Student: The target is a bacterial phosphoglycolate phosphatase: MARPRRPRGLVRSSEKLIGIWRQPRGAGLACKSKLGISPHCLLIKRCMARPVPETVLFDLDGTLVDNFEAIHRCYDDVMSMMGLPGVTLEQIRRAVGGSVNVTVVKLAGEANAPTATRLFREHFPAVMYHGLRAYPGCREILVGLRAKGVRVAVYTNKDDANSKKIMKHLGLDDAVDAVFGTNVHPWRKPQPEFTHFVLSTLKADPARTVMVGDSPFDIATARNGKLAAIHCVTTGSHTAEELAPYAPDTVHAGLPELGRELFGLG

The starting nanobody, numbered sequentially like the target, is: QVQLVESGGGLVQPGGSLRLSCAASGFIDIDYPDTWVRQAPGKGPEWIAVIFYAGATRRTDSTKGRFTISRDNAKNTLYLQMTSLKPEDTALYYCAKLSIETPKYEYRGPGTQVTVSS

Predicted starting complex, target first:
Amino acid sequence: MARPRRPRGLVRSSEKLIGIWRQPRGAGLACKSKLGISPHCLLIKRCMARPVPETVLFDLDGTLVDNFEAIHRCYDDVMSMMGLPGVTLEQIRRAVGGSVNVTVVKLAGEANAPTATRLFREHFPAVMYHGLRAYPGCREILVGLRAKGVRVAVYTNKDDANSKKIMKHLGLDDAVDAVFGTNVHPWRKPQPEFTHFVLSTLKADPARTVMVGDSPFDIATARNGKLAAIHCVTTGSHTAEELAPYAPDTVHAGLPELGRELFGLG
Amino acid sequence: QVQLVESGGGLVQPGGSLRLSCAASGFIDIDYPDTWVRQAPGKGPEWIAVIFYAGATRRTDSTKGRFTISRDNAKNTLYLQMTSLKPEDTALYYCAKLSIETPKYEYRGPGTQVTVSS
């Protein structure tokens, strides 16, 4: 069965806001896919062996695991150490997306950013398991895909060692074929070099590889790496409306819905 | 400093074609996919198409393949090729840079008017 695709969105306007403009609510998020069915032309039949991808790359935070309580605790502790106002979990969910440095500037100001970044990195290992949990359906989608012969890997901007420890702590390390984090090479998402490294290591064809994530970083990563598709969940840092202008292939409420709708699981 | 200026709009008959241009006084940036957005009178903005740093493109289903985004990196110019224009395509069209770090249209131009009328 062919993979369907249909996005749609709406945007709010402001001509006076150079550099800032918010997408309005939008989208009738009817994940839209165009369905071509079934048997294909003579030329295509040599290429159409399976309806599911050969490889799926999963983001970690906001997609497979909920680590926001630990991240929040760490920032709140750092703010306290520096004598700065505390932060809420909601502020953290909206601020986390790309890098510690960007988040630190938002929370502590540019002048405090070097100190806050250092303190965060030093402190995070002490709290990184606080409130940590897998999102509903996490193990099921990983195991279910592998049972269908699909290769699955974690692909994250989170520190490589911390990512592997988190997967082991949750008993998920045996459910994936690999974990790719940062700080062990010069690249990070959305750089296509990181995707090339991941694909080369897995011996995976980008045309038969899809990504599952929760943020604009994941969408840009999939597009910069020329992956076959990018599918998003709204369990992380962004709403469907916020994701719409980046044109993900589909958006789902969570992993159980995504697994059922895209991969025939559960 | 990033500045974006659109051109190529105007009055066109139904079924006609236009090519919109967006001159950028910046550079191609991995953190800012380039987009076209339109806004019809009395309606909210509608994203039309996006092109990513490495050249991959996507477009809204609502235009049913009639509009194609492209970019000339050497000229720092973004394009929207519009074909088979319909009266409902009448709107202000503008280009914007869409931040992946803070999911907002961080920079946008003043827009160019497209009017489809017989």
């Amino acid at each position: 069965m062919a993979r369907p695709r249909r996005p749609r969105g709406l945007v709010r306007s402001s001509e006076k806001l150079i550099g800032i403009w918010r997408q309005p609510r939008g989208a009738g998020l009817a994940c839209k896919s165009k369905l071509g069915i079934s048997p294909h032309c003579l030329l295509i039949k040599r290429c159409m062996a399976r309806p599911v991808p050969e490889t799926v790359l999963f983001d970690l935070d906001g997609t497979l695991v909920d680590n926001f309580e630990a991240i929040h605790r760490c920032y709140d502790d750092v703010m306290s150490m520096m004598g700065l106002p505390g932060v809420t979990l909601e502020q953290i969910r909206r601020a986390v997306g790309g890098s510690v440095n960007v988040t630190v500037v938002k929370l502590a100001g540019e002048a405090n950013a070097p100190t806050a970044t250092r303190l965060f990195r030093e402190h995070f290992p002490a709290v990184m398991y606080h409130g940590l949990r897998a999102y509903p359906g996490c193990r099921e989608i990983l195991v279910g895909l592998r049972a269908k012969g699909v290769r699955v890997a974690v692909y994250t901007n989170k520190d490589d060692a911390n990512s592997k420890k988190i997967m082991k702590h949750l008993g998920l390390d045996d459910a994936v074929d690999a974990v790719f984090g940062t700080n062990v090479h010069p690249w990070r998402k959305p750089q296509p070099e990181f995707t090339h490294f991941v694909l080369s290591t897995l011996k995976a064809d980008p045309a038969r590889t899809v990504m599952v994530g929760d943020s604009p970083f994941d969408i840009a990563t999939a597009r910069n790496g020329k992956l076959a598709a990018i599918h998003c969940v709204t369990t992380g840092s962004h709403t469907a409306e916020e994701l719409a202008p980046y044109a993900p292939d589909t958006v789902h409420a969570g992993l159980p819905e995504l697994g059922r709708e895209l991969f025939g699981l559960g | 400093q990033v500045q974006l200026v659109e051109s190529g709009g105007g009055l066109v008959q139904p079924g006609g074609s236009l090519r919109l241009s967006c001159a950028a006084s910046g550079f191609i940036d991995i953190d800012y996919p380039d987009t076209w957005v339109r806004q019809a009178p009395g309606k909210g903005p509608e994203w039309i198409a996006v092109i990513f740093y490495a050249g991959a493109t996507r477009r809204t289903d609502s235009t049913k393949g009639r509009f194609t985004i492209s970019r000339d990196n050497a000229k720092n110019t973004l394009y929207l090729q519009m074909t088979s224009l319909k009266p409902e395509d009448t709107a202000l069209y503008y280009c914007a840079k869409l931040s992946i770090e803070t999911p907002k249209y961080e920079y946008r131009g003043p827009g160019t008017q497209v009017t489809v009328s017989s």

Tutor: Every structure and outcome here is computed, with no experimental confirmation.

Student: Is the binder variant Phe52Trp/Ala56Asp/Arg58Asp/Ile100Met expected to keep, gain or lose binding?

Tutor: Likely to lose a great deal, so the start remains our reference. There, binder Phe52, Ala56 and Arg58 surround target Arg223, Arg58 forms a salt bridge with target Asp249, and binder Ile100 rests in a hydrophobic patch. The variant has no reliable pose, and no single mutation can be blamed.

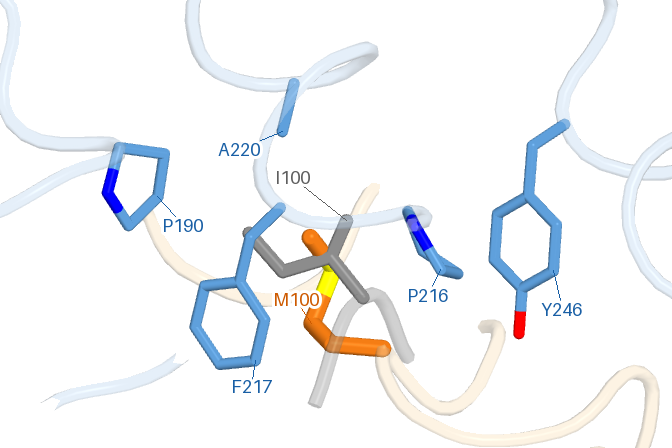
Ile100Met beside target Pro190, Pro216, Phe217, Ala220 and Tyr246, with the old side chain gray, the new orange and target residues blue. Dashes in these pictures mark polar contacts in a single prediction; the description keeps to bonds found in a majority of the models.

Student: If we swap in Pro103Val, does the binder hold on any differently?

Tutor: Yes, it is predicted to hold better, and becomes the reference. In CDR3, proline touches target His238 and Tyr246. Valine keeps both and adds Pro216 and Glu242 as the pose shifts. Its branched side chain, or a freer backbone, may help the loop fit.

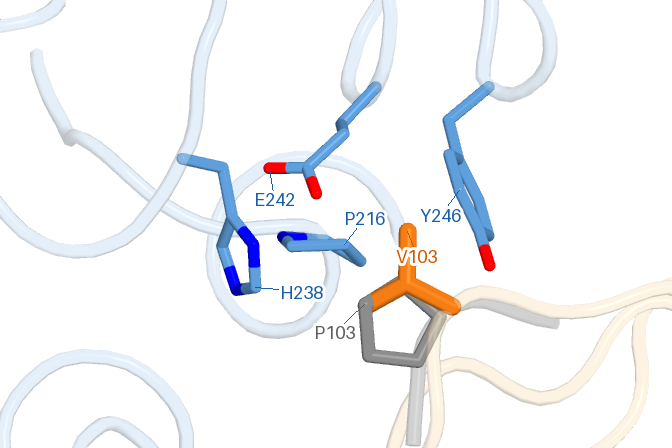
Pro103Val with target Pro216, His238, Glu242 and Tyr246.

Student: Does Asp31Tyr/Ala54Gly/Ile100Leu/Glu101Val raise binding?

Tutor: It does in the prediction, and all four carry forward. Binder Tyr31 lies against target Pro190 and Gln191, taking over from binder Ile30, whereas aspartate only grazes Pro190. Gly54 loosens contact with target Asn224, which binder Tyr53 picks up. Leu100 keeps most of the hydrophobic patch, and Val101 retains glutamate's partners. More nonpolar coverage may help, but the credit is shared.

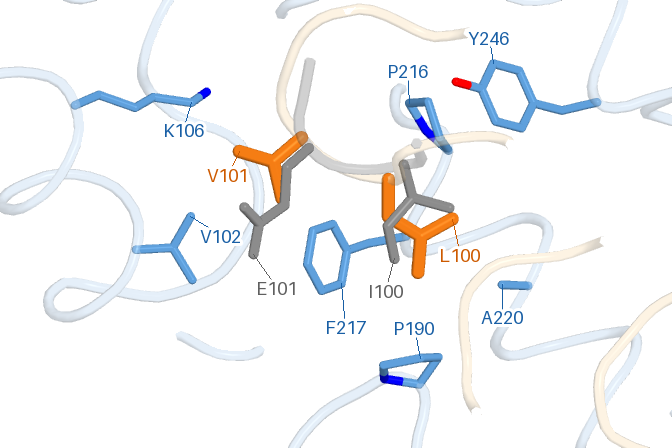
Ile100Leu/Glu101Val with target Val102, Lys106, Pro190, Pro216 and Phe217.

Student: Should Ala56Thr keep, gain or lose binding?

Tutor: Likely to keep it, so the reference stands. This CDR2 alanine only brushes target Arg223, while threonine settles against it. The closer contact brings no evident benefit.

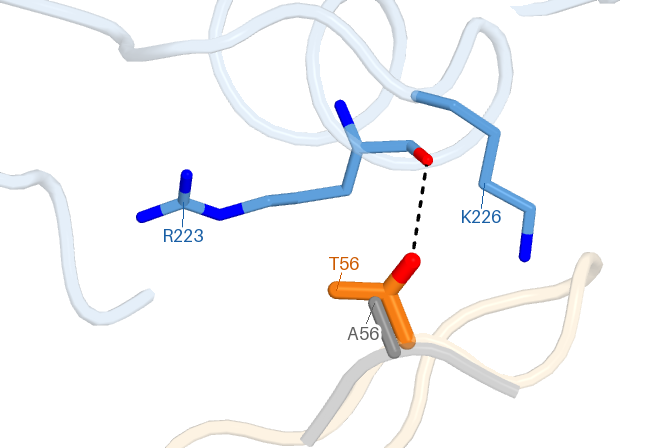
Ala56Thr with target Arg223 and Lys226.

Student: Does Phe52His/Leu98Phe/Leu100Ile/Lys104Glu change the binder's hold?

Tutor: Yes, the modelled hold is far weaker, and we keep the reference. His52 retains target Arg223 but loses Ile219 and Ala220. The pose shifts, binder residue 100 leaves its patch for target Val102, and binder Ser99 loses its backbone hydrogen bond to target Tyr246. The more polar histidine is a suspect, but this round cannot separate the mutations.

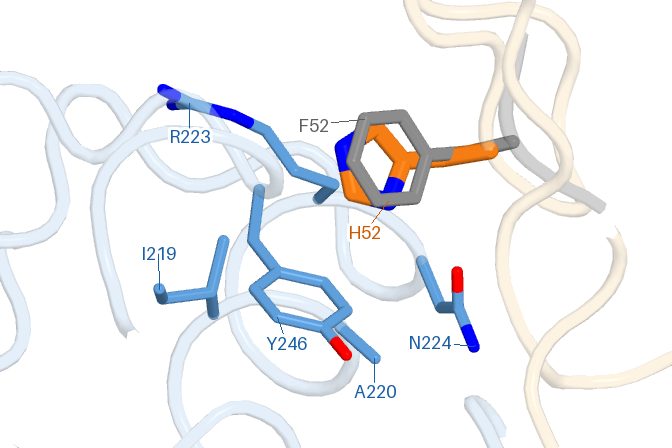
Phe52His with target Ile219, Ala220 and Arg223.

Student: Tell me whether Tyr105Ile raises binding.

Tutor: It doesn't; predicted binding is flat, and tyrosine stays. It only skims target Pro245, and isoleucine finds no lasting partner. Binder Val101 also loses its backbone hydrogen bond to target Lys106, at no apparent cost.

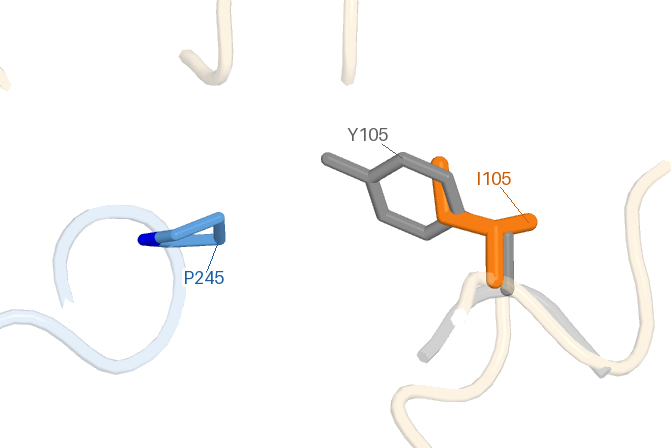
Tyr105Ile with target Pro245.

Student: What is expected of Phe52Ile: a gain, a loss or neither?

Tutor: A large predicted loss, so Phe52 stays. Its ring sits against Ile219, Ala220 and Arg223 on a target helix, and with isoleucine the binder cannot be placed reliably. Hydrophobicity alone seems insufficient. A flat ring probably covers the helix and lies along the arginine better than a branched chain does.

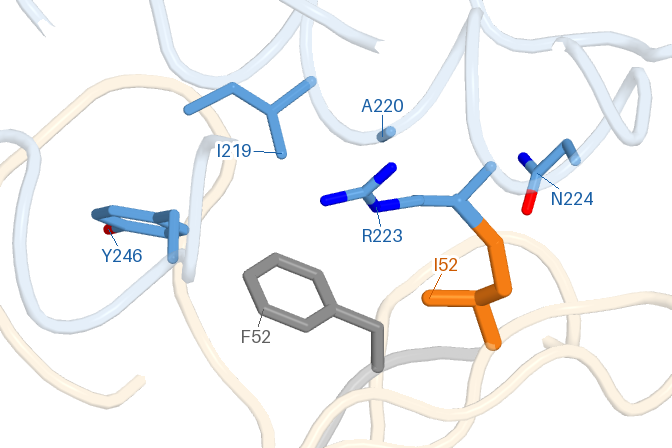
Phe52Ile with target Ile219, Ala220 and Arg223.

Student: With Tyr31Leu/Ala56Lys/Leu100Gln/Tyr105Glu, does the binder hold on differently?

Tutor: Yes, it is predicted to lose much of its hold, and none of these is kept. Without a trustworthy pose, we can only reason from the reference. Gln100 would bring a polar amide into the hydrophobic patch, and Lys56 a positive charge near target Arg223. Either could hurt.

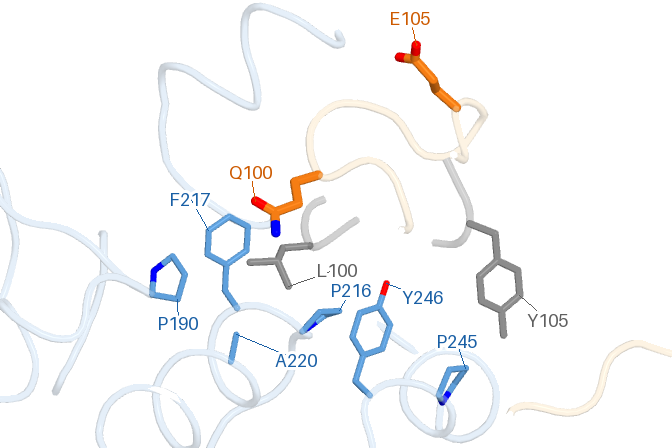
Leu100Gln/Tyr105Glu, laid onto the reference pose, with target Pro190, Pro216, Phe217 and Pro245.

Student: Does Leu100Trp raise binding?

Tutor: It doesn't; it sharply lowers predicted binding, so leucine stays. Leucine nestles among target Pro190, Pro216, Phe217 and Ala220, whereas tryptophan reaches only target Val102 and Phe217. The pose shifts, separating binder Arg58 from target Arg223 and binder Leu98 from target Pro245. The indole appears too bulky for this spot.

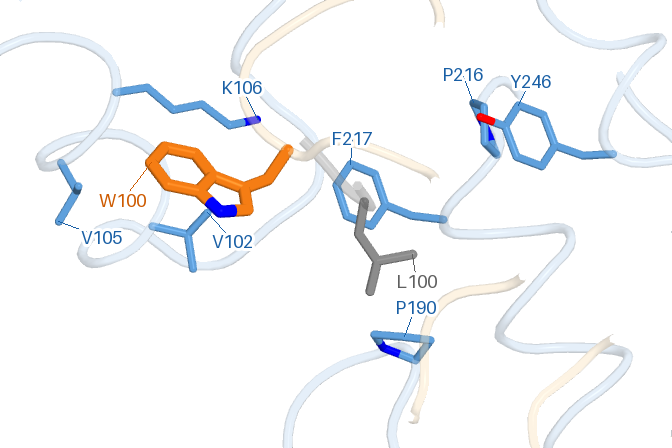
Leu100Trp with target Val102, Pro190, Pro216 and Phe217.

Student: Would Phe52Trp keep, gain or lose binding?

Tutor: Likely to lose binding, though less than with isoleucine, and the reference stands. Tryptophan keeps phenylalanine's partners and adds target Tyr246, so the contacts don't explain the loss. Perhaps an aromatic ring preserves the pose, but the larger one fits less comfortably.

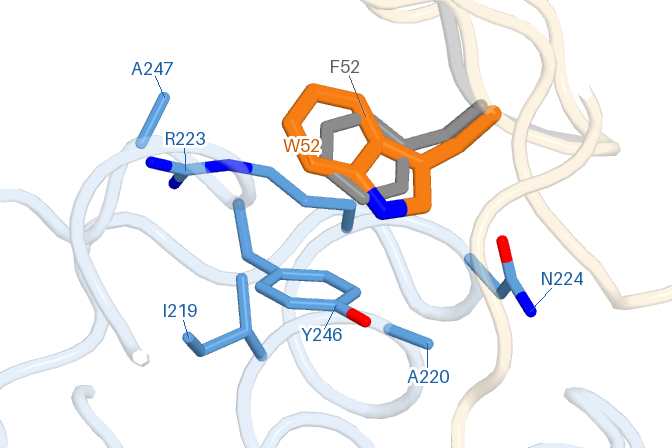
Phe52Trp with target Ile219, Ala220, Arg223 and Tyr246.

Student: If we swap in Pro33Val, does the hold change?

Tutor: Yes, the computed hold improves, making this the reference. The CDR1 proline has no stable contact, while valine meets target Tyr246. As the pose shifts, binder Ile30 regains target Pro190 and Gln191, and binder Tyr31 trades Gln191 for target Phe217, though binder Tyr53 loses contacts. The gain may reflect both direct packing and a reseated loop.

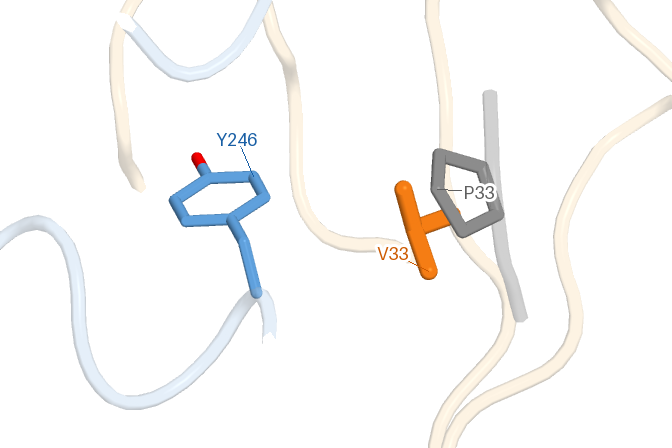
Pro33Val with target Tyr246.

Student: Say whether Tyr31Asp/Ala56Thr/Val103Thr/Lys104Arg raises binding.

Tutor: It doesn't; predicted binding is level, and the reference is unchanged. Asp31 exchanges tyrosine's packing for a salt bridge with target Arg188, and Thr56 hydrogen-bonds to target Lys226 and the Arg223 backbone. Thr103 keeps target His238 but loses Pro216 and Tyr246, while Arg104 has no regular partner. Polar gains may offset the lost packing.

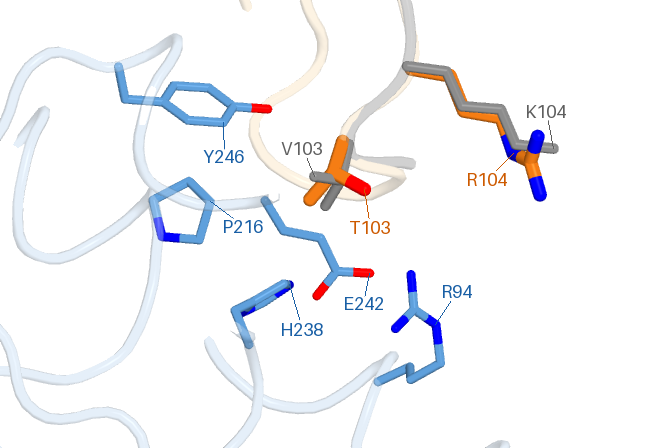
Val103Thr/Lys104Arg with target Pro216, His238, Glu242 and Tyr246.

Student: On this reference, should Tyr105Ile keep, gain or lose binding?

Tutor: Likely to keep it, and again it is not adopted. The pose shifts, but as before, a faint touch on target Pro245 gives way to no consistent contact. This position seems peripheral.

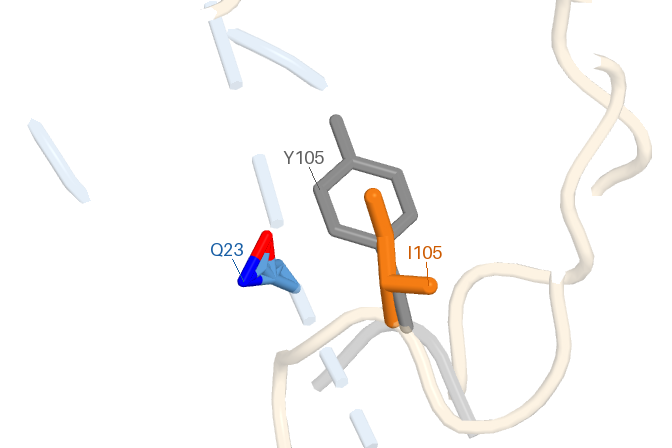
Tyr105Ile, with the old binder laid onto the new pose, beside target Gln23.

Student: Does the binder hold on any differently with Arg58Ser?

Tutor: Not really; the predicted hold is about the same, so arginine stays. It leans on target Arg223 and Ala247 and pairs with Asp249. Serine, in a shifted pose, loses the salt bridge and most of that packing. Relief of the repulsion between the two arginines may compensate.

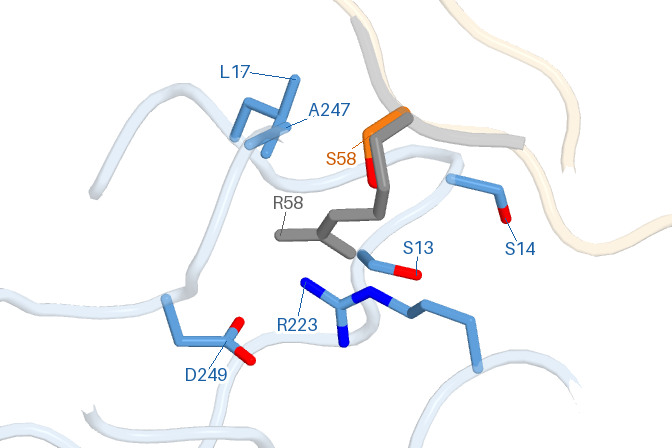
Arg58Ser with target Arg223, Ala247 and Asp249.

Student: Which design comes out best overall?

Tutor: The one carrying Asp31Tyr/Pro33Val/Ala54Gly/Ile100Leu/Glu101Val/Pro103Val. It is predicted to bind far better than the start, with a confidently modelled interface. Its sequence is: QVQLVESGGGLVQPGGSLRLSCAASGFIDIYYVDTWVRQAPGKGPEWIAVIFYGGATRRTDSTKGRFTISRDNAKNTLYLQMTSLKPEDTALYYCAKLSLVTVKYEYRGPGTQVTVSS

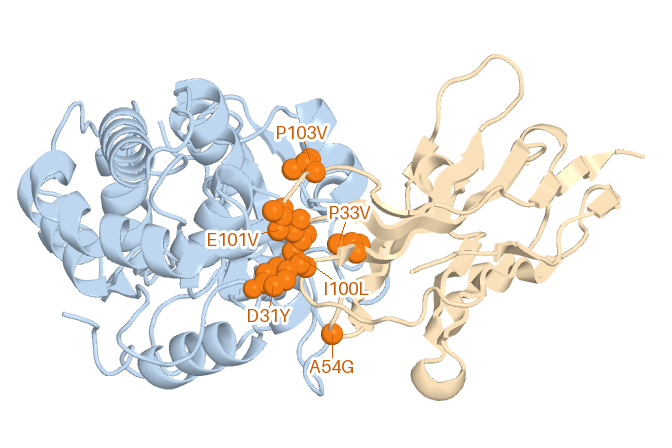
The whole final complex, with the target pale blue, the binder pale orange and side chains that differ from the start as orange spheres.

Student: So what does this target want from a binder?

Tutor: The predictions favor nonpolar side chains of the right size. The clearest cases are binder Phe52, against target Ile219, Ala220 and Arg223, and a medium aliphatic residue such as Leu100, among target Pro190, Pro216, Phe217, Ala220 and Tyr246. They also favor valine over proline at binder positions 33 and 103, each an improvement on its own and each touching target Tyr246.

Binder Leu98 and the Ser99 backbone engage that same tyrosine, and framework Trp47 covers target Ala244, Pro245 and Ala247. Binder Tyr31 and Val101 both meet target Phe217. None of these supporting residues is tested alone.

Binder positions 56, 58 and 105 tolerate the single mutations tried without gaining from them. The predictions argue against replacing Phe52 and against tryptophan at 100. Polar residues at either site also look risky, though that evidence comes only from combined mutations.